A glutamate on a helix, beside a run of strand, marks the site we study on CsgE, a component of the machinery that assembles bacterial curli fibers. Our binder is a nanobody, numbered sequentially along its chain. Every structure and binding effect here comes from a computer model, and none is measured.

Target: MGKDFYDLYYYRYNDNKINARKIVTISEEFSFARNTKIIISIDNEVIYEFLAKPDEEFLKNVADESVYATYLYLKNLEKQSKYFTQY

Starting nanobody: EVQLVESGGGLVQPGGSLRLSCAASGSTFSNATTAWYRQAPGKGRELVAGISFDGSIKYADSVKGRFTISRDNAKNTLYLQMNSLRPEDTAVYYCAFAYGGRLTFEGFYYWGQGTLVTVSS

In silico complex, binder last:
């Protein structure tokens, strides 16, 4: 399940021509309730997370959302860099 | 595809109440992140209340004690009960949905068209 999401995420990431110098980390958290939480982080900041389901359509949807969240985060980070260098 | 339809907005006097509804199609609210945002004229869109994918609930400080968010997963409907309404609550209220994500404006991909709430004498 984590491997399936990883493939879906990076296919969409590359397909959308996102060109970032940042390392994106995809990790898994397991719980006693047998729930798997998938976490996407950039520079140790969580930018998107969800409870995994063994459902192909659900996994495609969260891959789309997480790539969109990645894009927005990187755009916001670019704005912060410009603000910082304004001096 | 996910579609969100808000309803329940209108004109109400200060101190009055309204109940907003957001019906979803194309997905289930179970384990989803859903929220109400509002945008007053000339202002940015701000979180009013949300229910995260893990079930946790958050309210903006300005509405705590007056507004109640709830969700009926069987009916795929998100609600906002608004009591003790004030003129500063005047805004377009938007329903937002994500399959996961975080309660931030940037965490939502799906939005409704909005329903106008006007609080005026």
């Amino acid at each position: 399940m984590g491997k399936d999401f990883y493939d879906l995420y990076y296919y969409r990431y590359n397909d959308n021509k996102i060109n970032a110098r940042k390392i994106v980390t995809i990790s898994e958290e397991f719980s006693f309730a047998r729930n798997t939480k998938i976490i996407i982080s950039i520079d140790n900041e969580v930018i998107y997370e969800f409870l995994a389901k063994p459902d192909e359509e659900f996994l495609k949807n969260v891959a789309d959302e997480s790539v969109y969240a990645t894009y927005l985060y990187l755009k916001n980070l670019e704005k912060q860099s410009k603000y910082f260098t304004q001096y | 595809e996910v579609q969100l339809v808000e309803s329940g907005g209108g004109l109400v006097q200060p101190g009055g109440s309204l109940r907003l509804s957001c019906a979803a199609s194309g997905s289930t609210f179970s384990n989803a992140t859903t929220a109400w945002y509002r945008q007053a004229p000339g202002k940015g869109r701000e979180l009013v209340a949300g229910i995260s994918f893990d079930g946790s609930i958050k309210y903006a400080d300005s509405v705590k004690g007056r507004f109640t968010i709830s969700r009926d997963n069987a009916k795929n409907t998100l609600y906002l009960q608004m009591n003790s309404l004030r003129p500063e609550d005047t805004a377009v209220y938007y329903c937002a949905f994500a399959y996961g994500g975080r309660l931030t404006f940037e965490g939502f991909y799906y939005w409704g068209q909005g329903t106008l709430v006007t609080v005026s004498s």

That glutamate is the target's E65. It shares a helical surface with F58, N61 and Y68, while the strand runs through V46 to L51. The binder's CDR3 spans both, and its CDR2 meets the strand. Each round swaps binder residues in the working design, the best so far, which stays unchanged unless a variant is predicted to beat it.

We begin with G100N in CDR3, where the glycine backbone hydrogen-bonds to the target's Y48 and E65. Predicted affinity is about the same. The asparagine bonds to the backbone of the target's I47 and E49, but the binder's F53 loses most of its packing, so gains and losses may cancel.

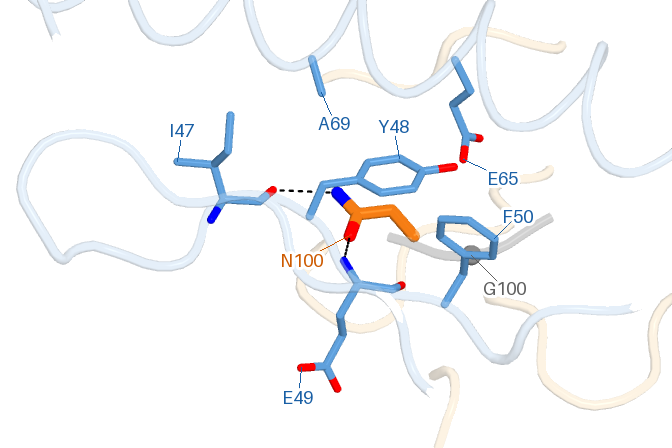
G100N near the target's I47, Y48, E49 and E65, with the old side chain gray, the new orange and target residues blue. These views use one predicted model apiece and draw its polar contacts as dashes; the text counts only contacts that most of the models share.

Round 2 combines S30G, Y99F, G100L and Y109Q. On the target, S30 grazes K53, Y99 lies against F58, N61 and E65 while hydrogen-bonding to N61, G100 holds Y48 and E65, and Y109 rests on E65 and Y68. The set is predicted to weaken binding greatly. The model cannot place this variant reliably, and no swap can be singled out.

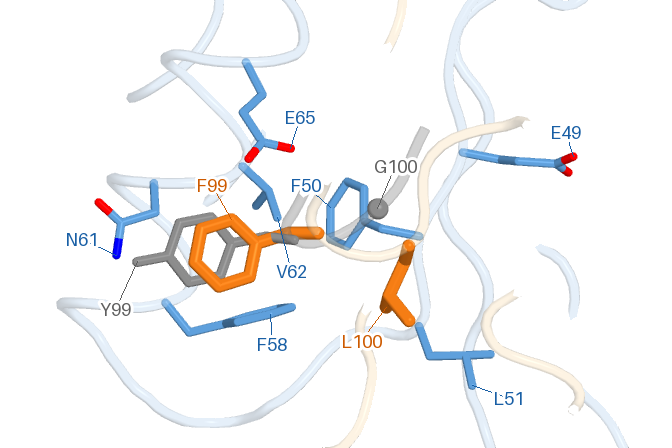
Y99F and G100L overlaid on the earlier pose, near the target's F50, F58, N61 and E65.

Next come G101P, R102Y, F108N and Y109H. G101 pairs backbone to backbone with the target's E49, R102 lies along V46 and I47, and F108 and Y109 reach Y68. Predicted affinity decreases sharply, with no dependable pose. Proline lacks a backbone NH and could disrupt the strand pairing, though it is only one suspect.

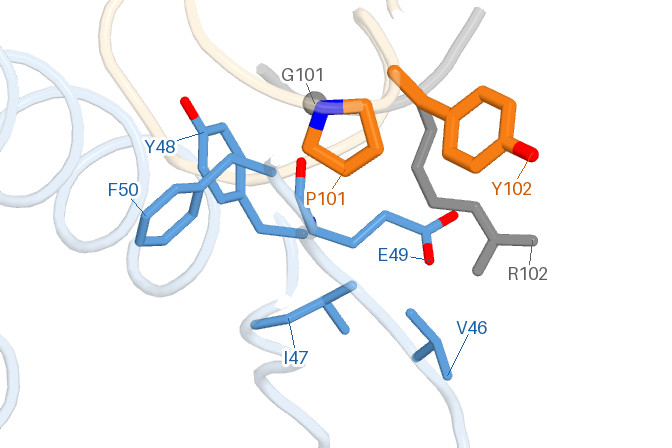
R102Y and G101P overlaid on the earlier pose, beside the target's V46 to F50.

F53D replaces the CDR2 ring that covers the target's K37, E49, F50 and L51. This is expected to hurt badly. No clear pose emerges, plausibly because aspartate removes nonpolar cover and brings negative charge near E49.

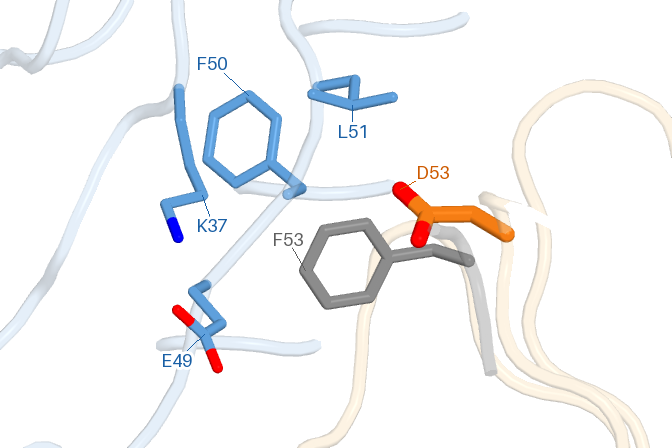
F53D overlaid on the earlier pose, by the target's K37, E49, F50 and L51.

Round 5 makes Y99M, E106Y, Y109I and Y110L. Y99 and Y109 lie on the target's helix, while E106 brushes its L72 and Y110 its E65. Predicted affinity decreases. The placement is uncertain, and losing aromatic rings along the helix is one possible cause.

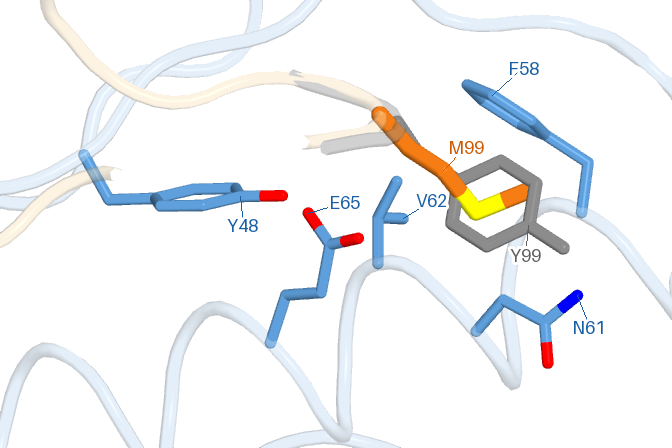
Y99M beside the target's F58, N61, V62 and E65.

G107L adds a side chain at a CDR3 position with no lasting target contact. It is predicted to strengthen binding. The leucine settles against the target's Y48, probably burying nonpolar surface, and the binder's S30 gains a backbone hydrogen bond to K53. G107L enters the working design, in which R102 forms a salt bridge with the target's E49 and Y109 has drifted off the helix.

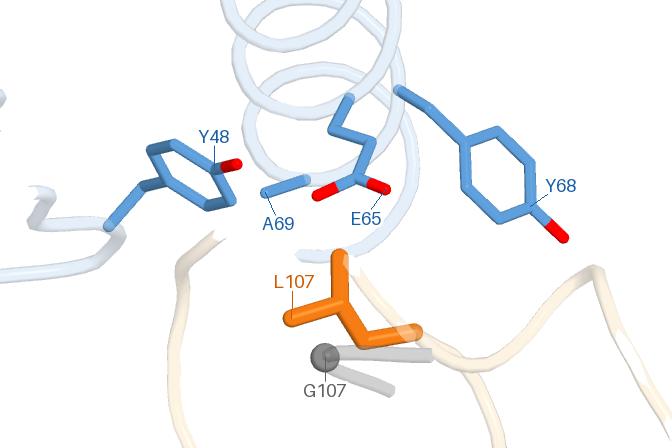
G107L near the target's Y48, E65, Y68 and A69.

F53E returns to the ring over the target's K37 and E49 to L51. Predicted affinity decreases steeply, without a reliable pose. As with aspartate, an acid seems ill suited to this patch, even with K37 nearby.

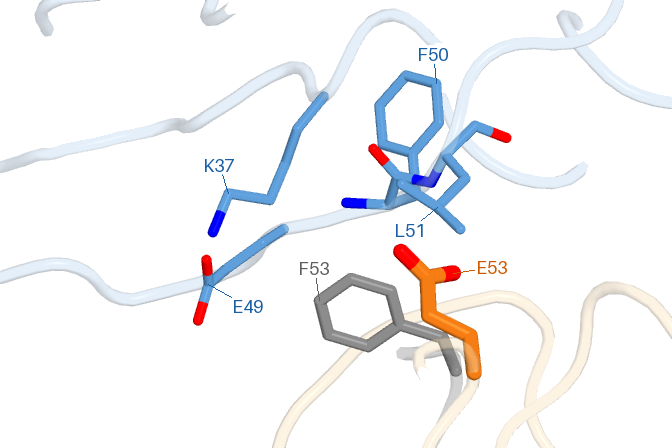
F53E overlaid on the earlier pose, by the target's K37, E49, F50 and L51.

Round 8 joins F53I, G100D, R102K and L107N. F53 and R102 sit on the target's strand, G100 links Y48 and E65, and L107 touches Y48. Together they are expected to hurt considerably. The binder shifts, I53 and N107 find no stable partners, and Y99 loses its hydrogen bond to the target's N61. D100 and K102 reach the strand, but apparently cannot make up the loss.

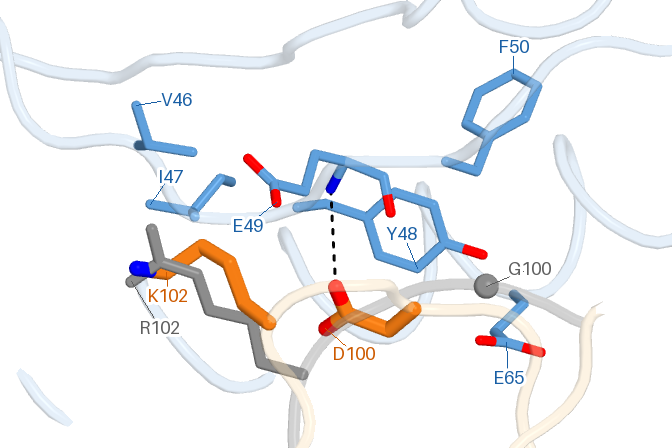
G100D and R102K beside the target's V46 to F50 and E65.

In CDR1, N31D alters an asparagine resting on the target's L51. The swap is predicted to weaken binding. Yet the aspartate keeps that contact and adds a salt bridge with the target's R34, so the contacts do not explain the result.

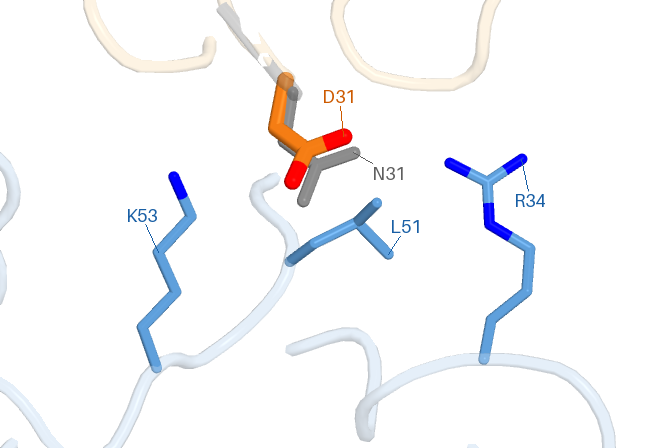
N31D with the target's R34, L51 and K53.

R102F replaces the arginine that touches the target's V46 and pairs with E49. Predicted affinity decreases. The ring moves to the target's Y48 and A69, and the binder's L107 loses Y48. Competition for that surface, along with the lost salt bridge, may be the cost.

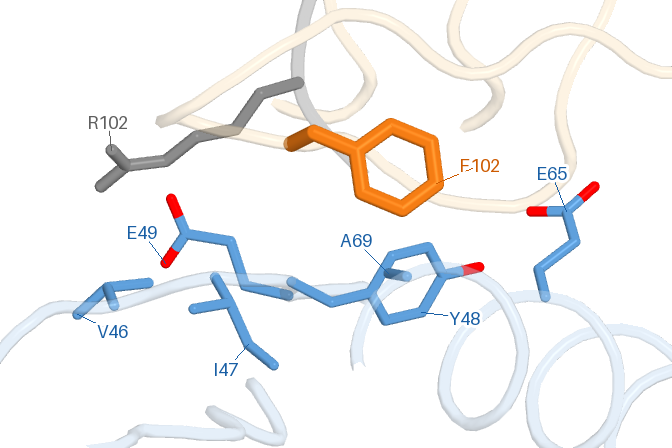
R102F near the target's V46, Y48, E49 and A69.

Round 11 brings S30T, Y99N, G100Y and R102S. The old residues bond to the target's K53, N61, Y48 and E49, respectively. The combination is predicted to weaken binding greatly. With so many attachments altered and no trustworthy pose, the cause stays open.

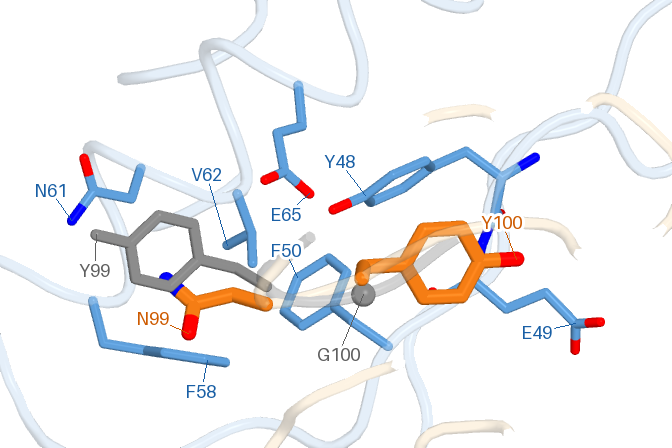
Y99N and G100Y overlaid on the earlier pose, near the target's Y48, F58, N61 and E65.

Round 12 combines N31D and R102F with F105E and Y109P. N31 touches the target's L51, R102 meets V46 and E49, and neither F105 nor Y109 has a steady partner. Predicted affinity increases, and all four swaps join the working design. D31 pairs with the target's R34, F102 lies along V46, I47 and E49, P109 meets E65, and L107 moves to A69 and L72. E105 makes no lasting contact.

Notice that N31D and R102F were each expected to hurt alone. Perhaps the loop now bends so that F102 and L107 have separate patches, but no single swap can take the credit.

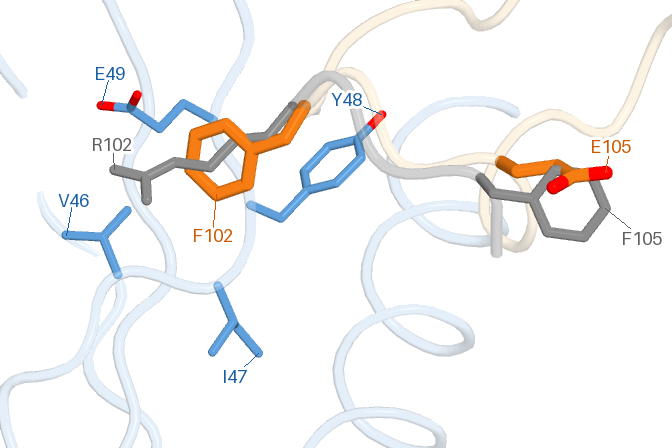
R102F and F105E beside the target's V46 to E49.

Y99K replaces the tyrosine lying on the target's F58, N61 and E65. It is expected to hurt badly. Lysine reaches the same residues and V62, but the hydrogen bond to N61 disappears, as does the binder's D31 salt bridge. A flexible, charged chain seems a poor substitute for the ring and its hydroxyl.

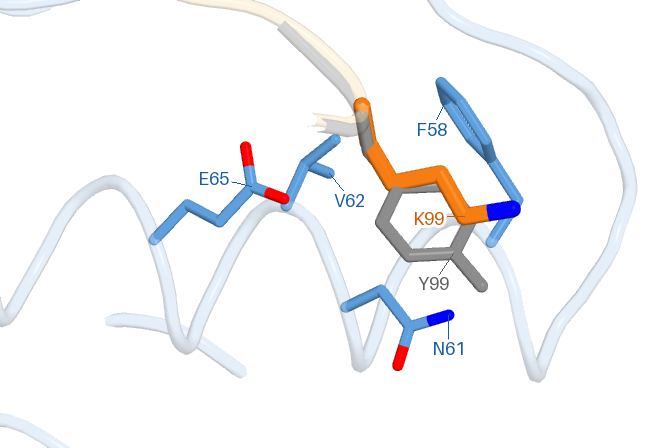
Y99K with the target's F58, N61, V62 and E65.

Now take F53N, A98S, Y99V and E106L. F53 covers the target's strand and Y99 its helix, while A98 skims E65 and E106 skims Y68 and L72. Predicted affinity decreases sharply. The model finds no convincing arrangement, possibly because both rings go at once.

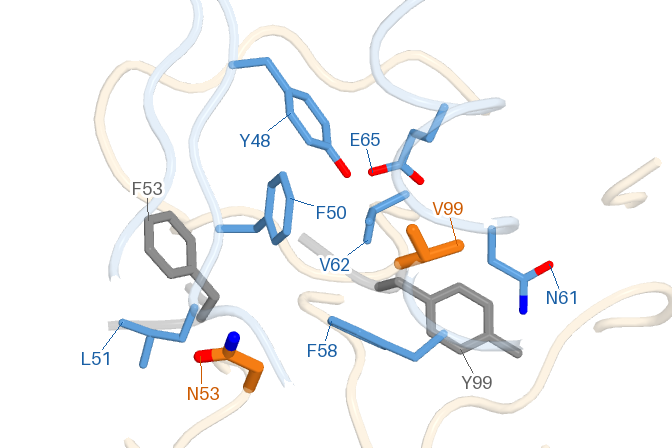
Y99V and F53N near the target's F50, L51, F58 and N61.

Round 15 makes S30E, F53L, G101D and F102L. S30 bonds to the target's K53, and the other three sit on the strand around E49. The set is predicted to weaken binding. E30 loses the hydrogen bond, L53 covers less strand, and L102 moves to the target's Y48, Y68 and A69. D101 keeps the backbone pairing but puts its charge near E49, so repulsion may contribute.

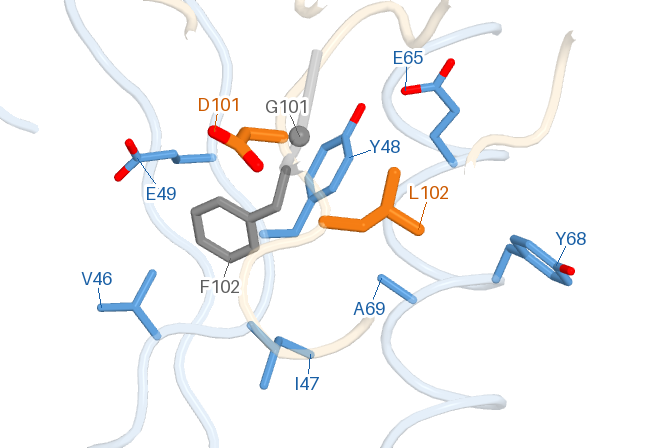
F102L and G101D near the target's Y48, E49, Y68 and A69.

D31V, Y99D, F102Y and L107V follow. On the target, D31 pairs with R34, Y99 holds N61, F102 lines the strand, and L107 touches A69 and L72. This is expected to hurt greatly, and the pose is unresolved. An acid near the target's E65 is one plausible contributor.

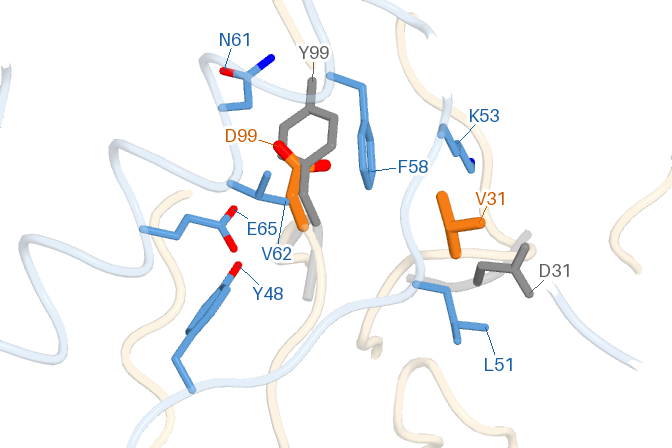
Y99D and D31V overlaid on the earlier pose, near the target's L51, K53, F58 and E65.

Round 17 repeats G100N, with the glycine still bonded to the target's Y48 and E65. Predicted affinity decreases sharply, and no reliable pose remains. The same swap was neutral in the starting design, so the remodelled loop may have less room for a side chain or greater need of glycine's flexibility.

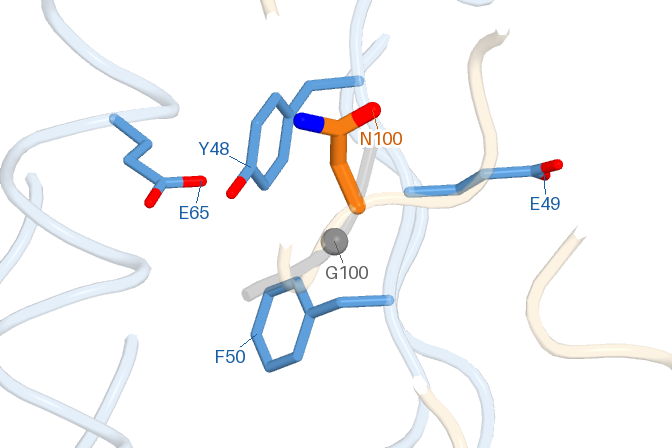
G100N beside the target's Y48, E49, F50 and E65.

F53L, alone this time, changes the ring on the target's K37, E49, F50 and L51. Predicted affinity is essentially unchanged, and the working design keeps F53. Leucine retains E49 and F50, suggesting that nonpolar cover there matters more than aromaticity.

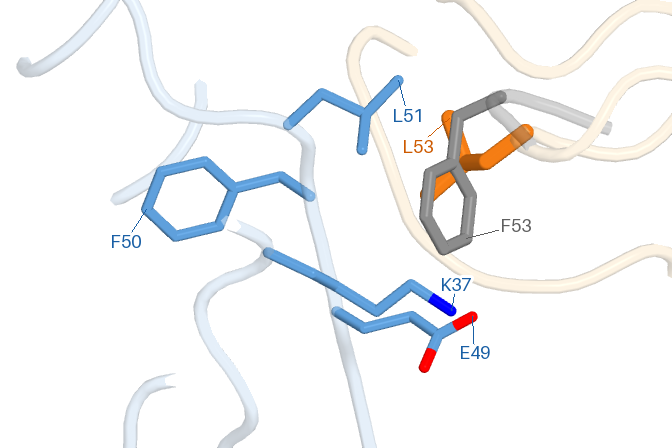
F53L with the target's K37, E49, F50 and L51.

Round 19 combines D31Y, Y99R, G100R and Y110L. D31 pairs with the target's R34, Y99 and G100 meet E65, and Y110 grazes N61. The swaps are predicted to weaken binding greatly. No dependable pose emerges, and the arginines may be too bulky here despite the acidic neighbors.

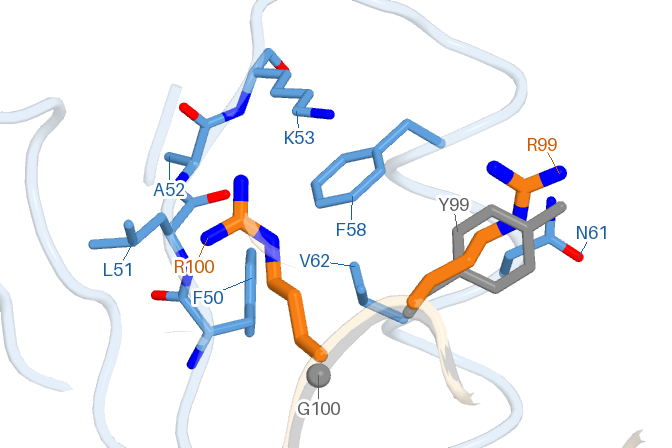
G100R and Y99R overlaid on the earlier pose, near the target's F50, L51, F58 and N61.

The best design overall comes from round 12 and carries N31D, R102F, F105E, G107L and Y109P. Its predicted affinity is far above the starting design's, although the modelled interface is only moderately certain.

Final nanobody: EVQLVESGGGLVQPGGSLRLSCAASGSTFSDATTAWYRQAPGKGRELVAGISFDGSIKYADSVKGRFTISRDNAKNTLYLQMNSLRPEDTAVYYCAFAYGGFLTEELFPYWGQGTLVTVSS

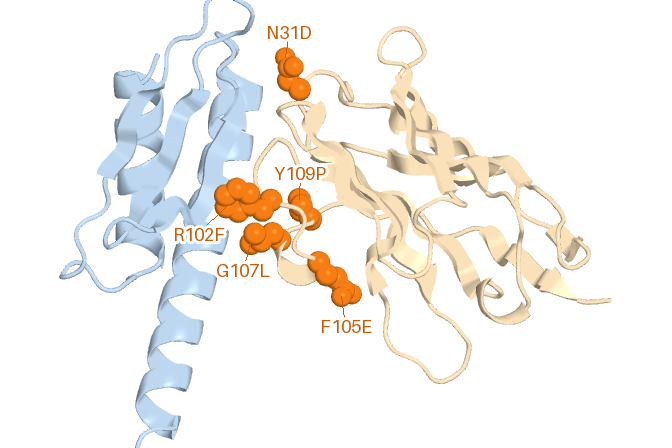
The final complex, with the target pale blue, the binder pale orange and changed side chains as orange spheres.

What does this target want? The predictions favor a binder that spans strand and helix. Tyrosine at 99 covers the target's F58 and E65 and hydrogen-bonds to N61. Glycines at 100 and 101 offer their backbones to Y48, E65 and E49. Position 53 wants phenylalanine or leucine over E49 and F50, and leucine at 107 adds nonpolar contact. D31 facing the target's R34 and F102 on its strand are favored only as a set with E105 and P109.

The predictions argue against acids at 53, against replacing Y99, and against adding side chains at 100 in the final loop. They also caution against trusting a new salt bridge on sight, since a swap's effect here depends on the residues around it.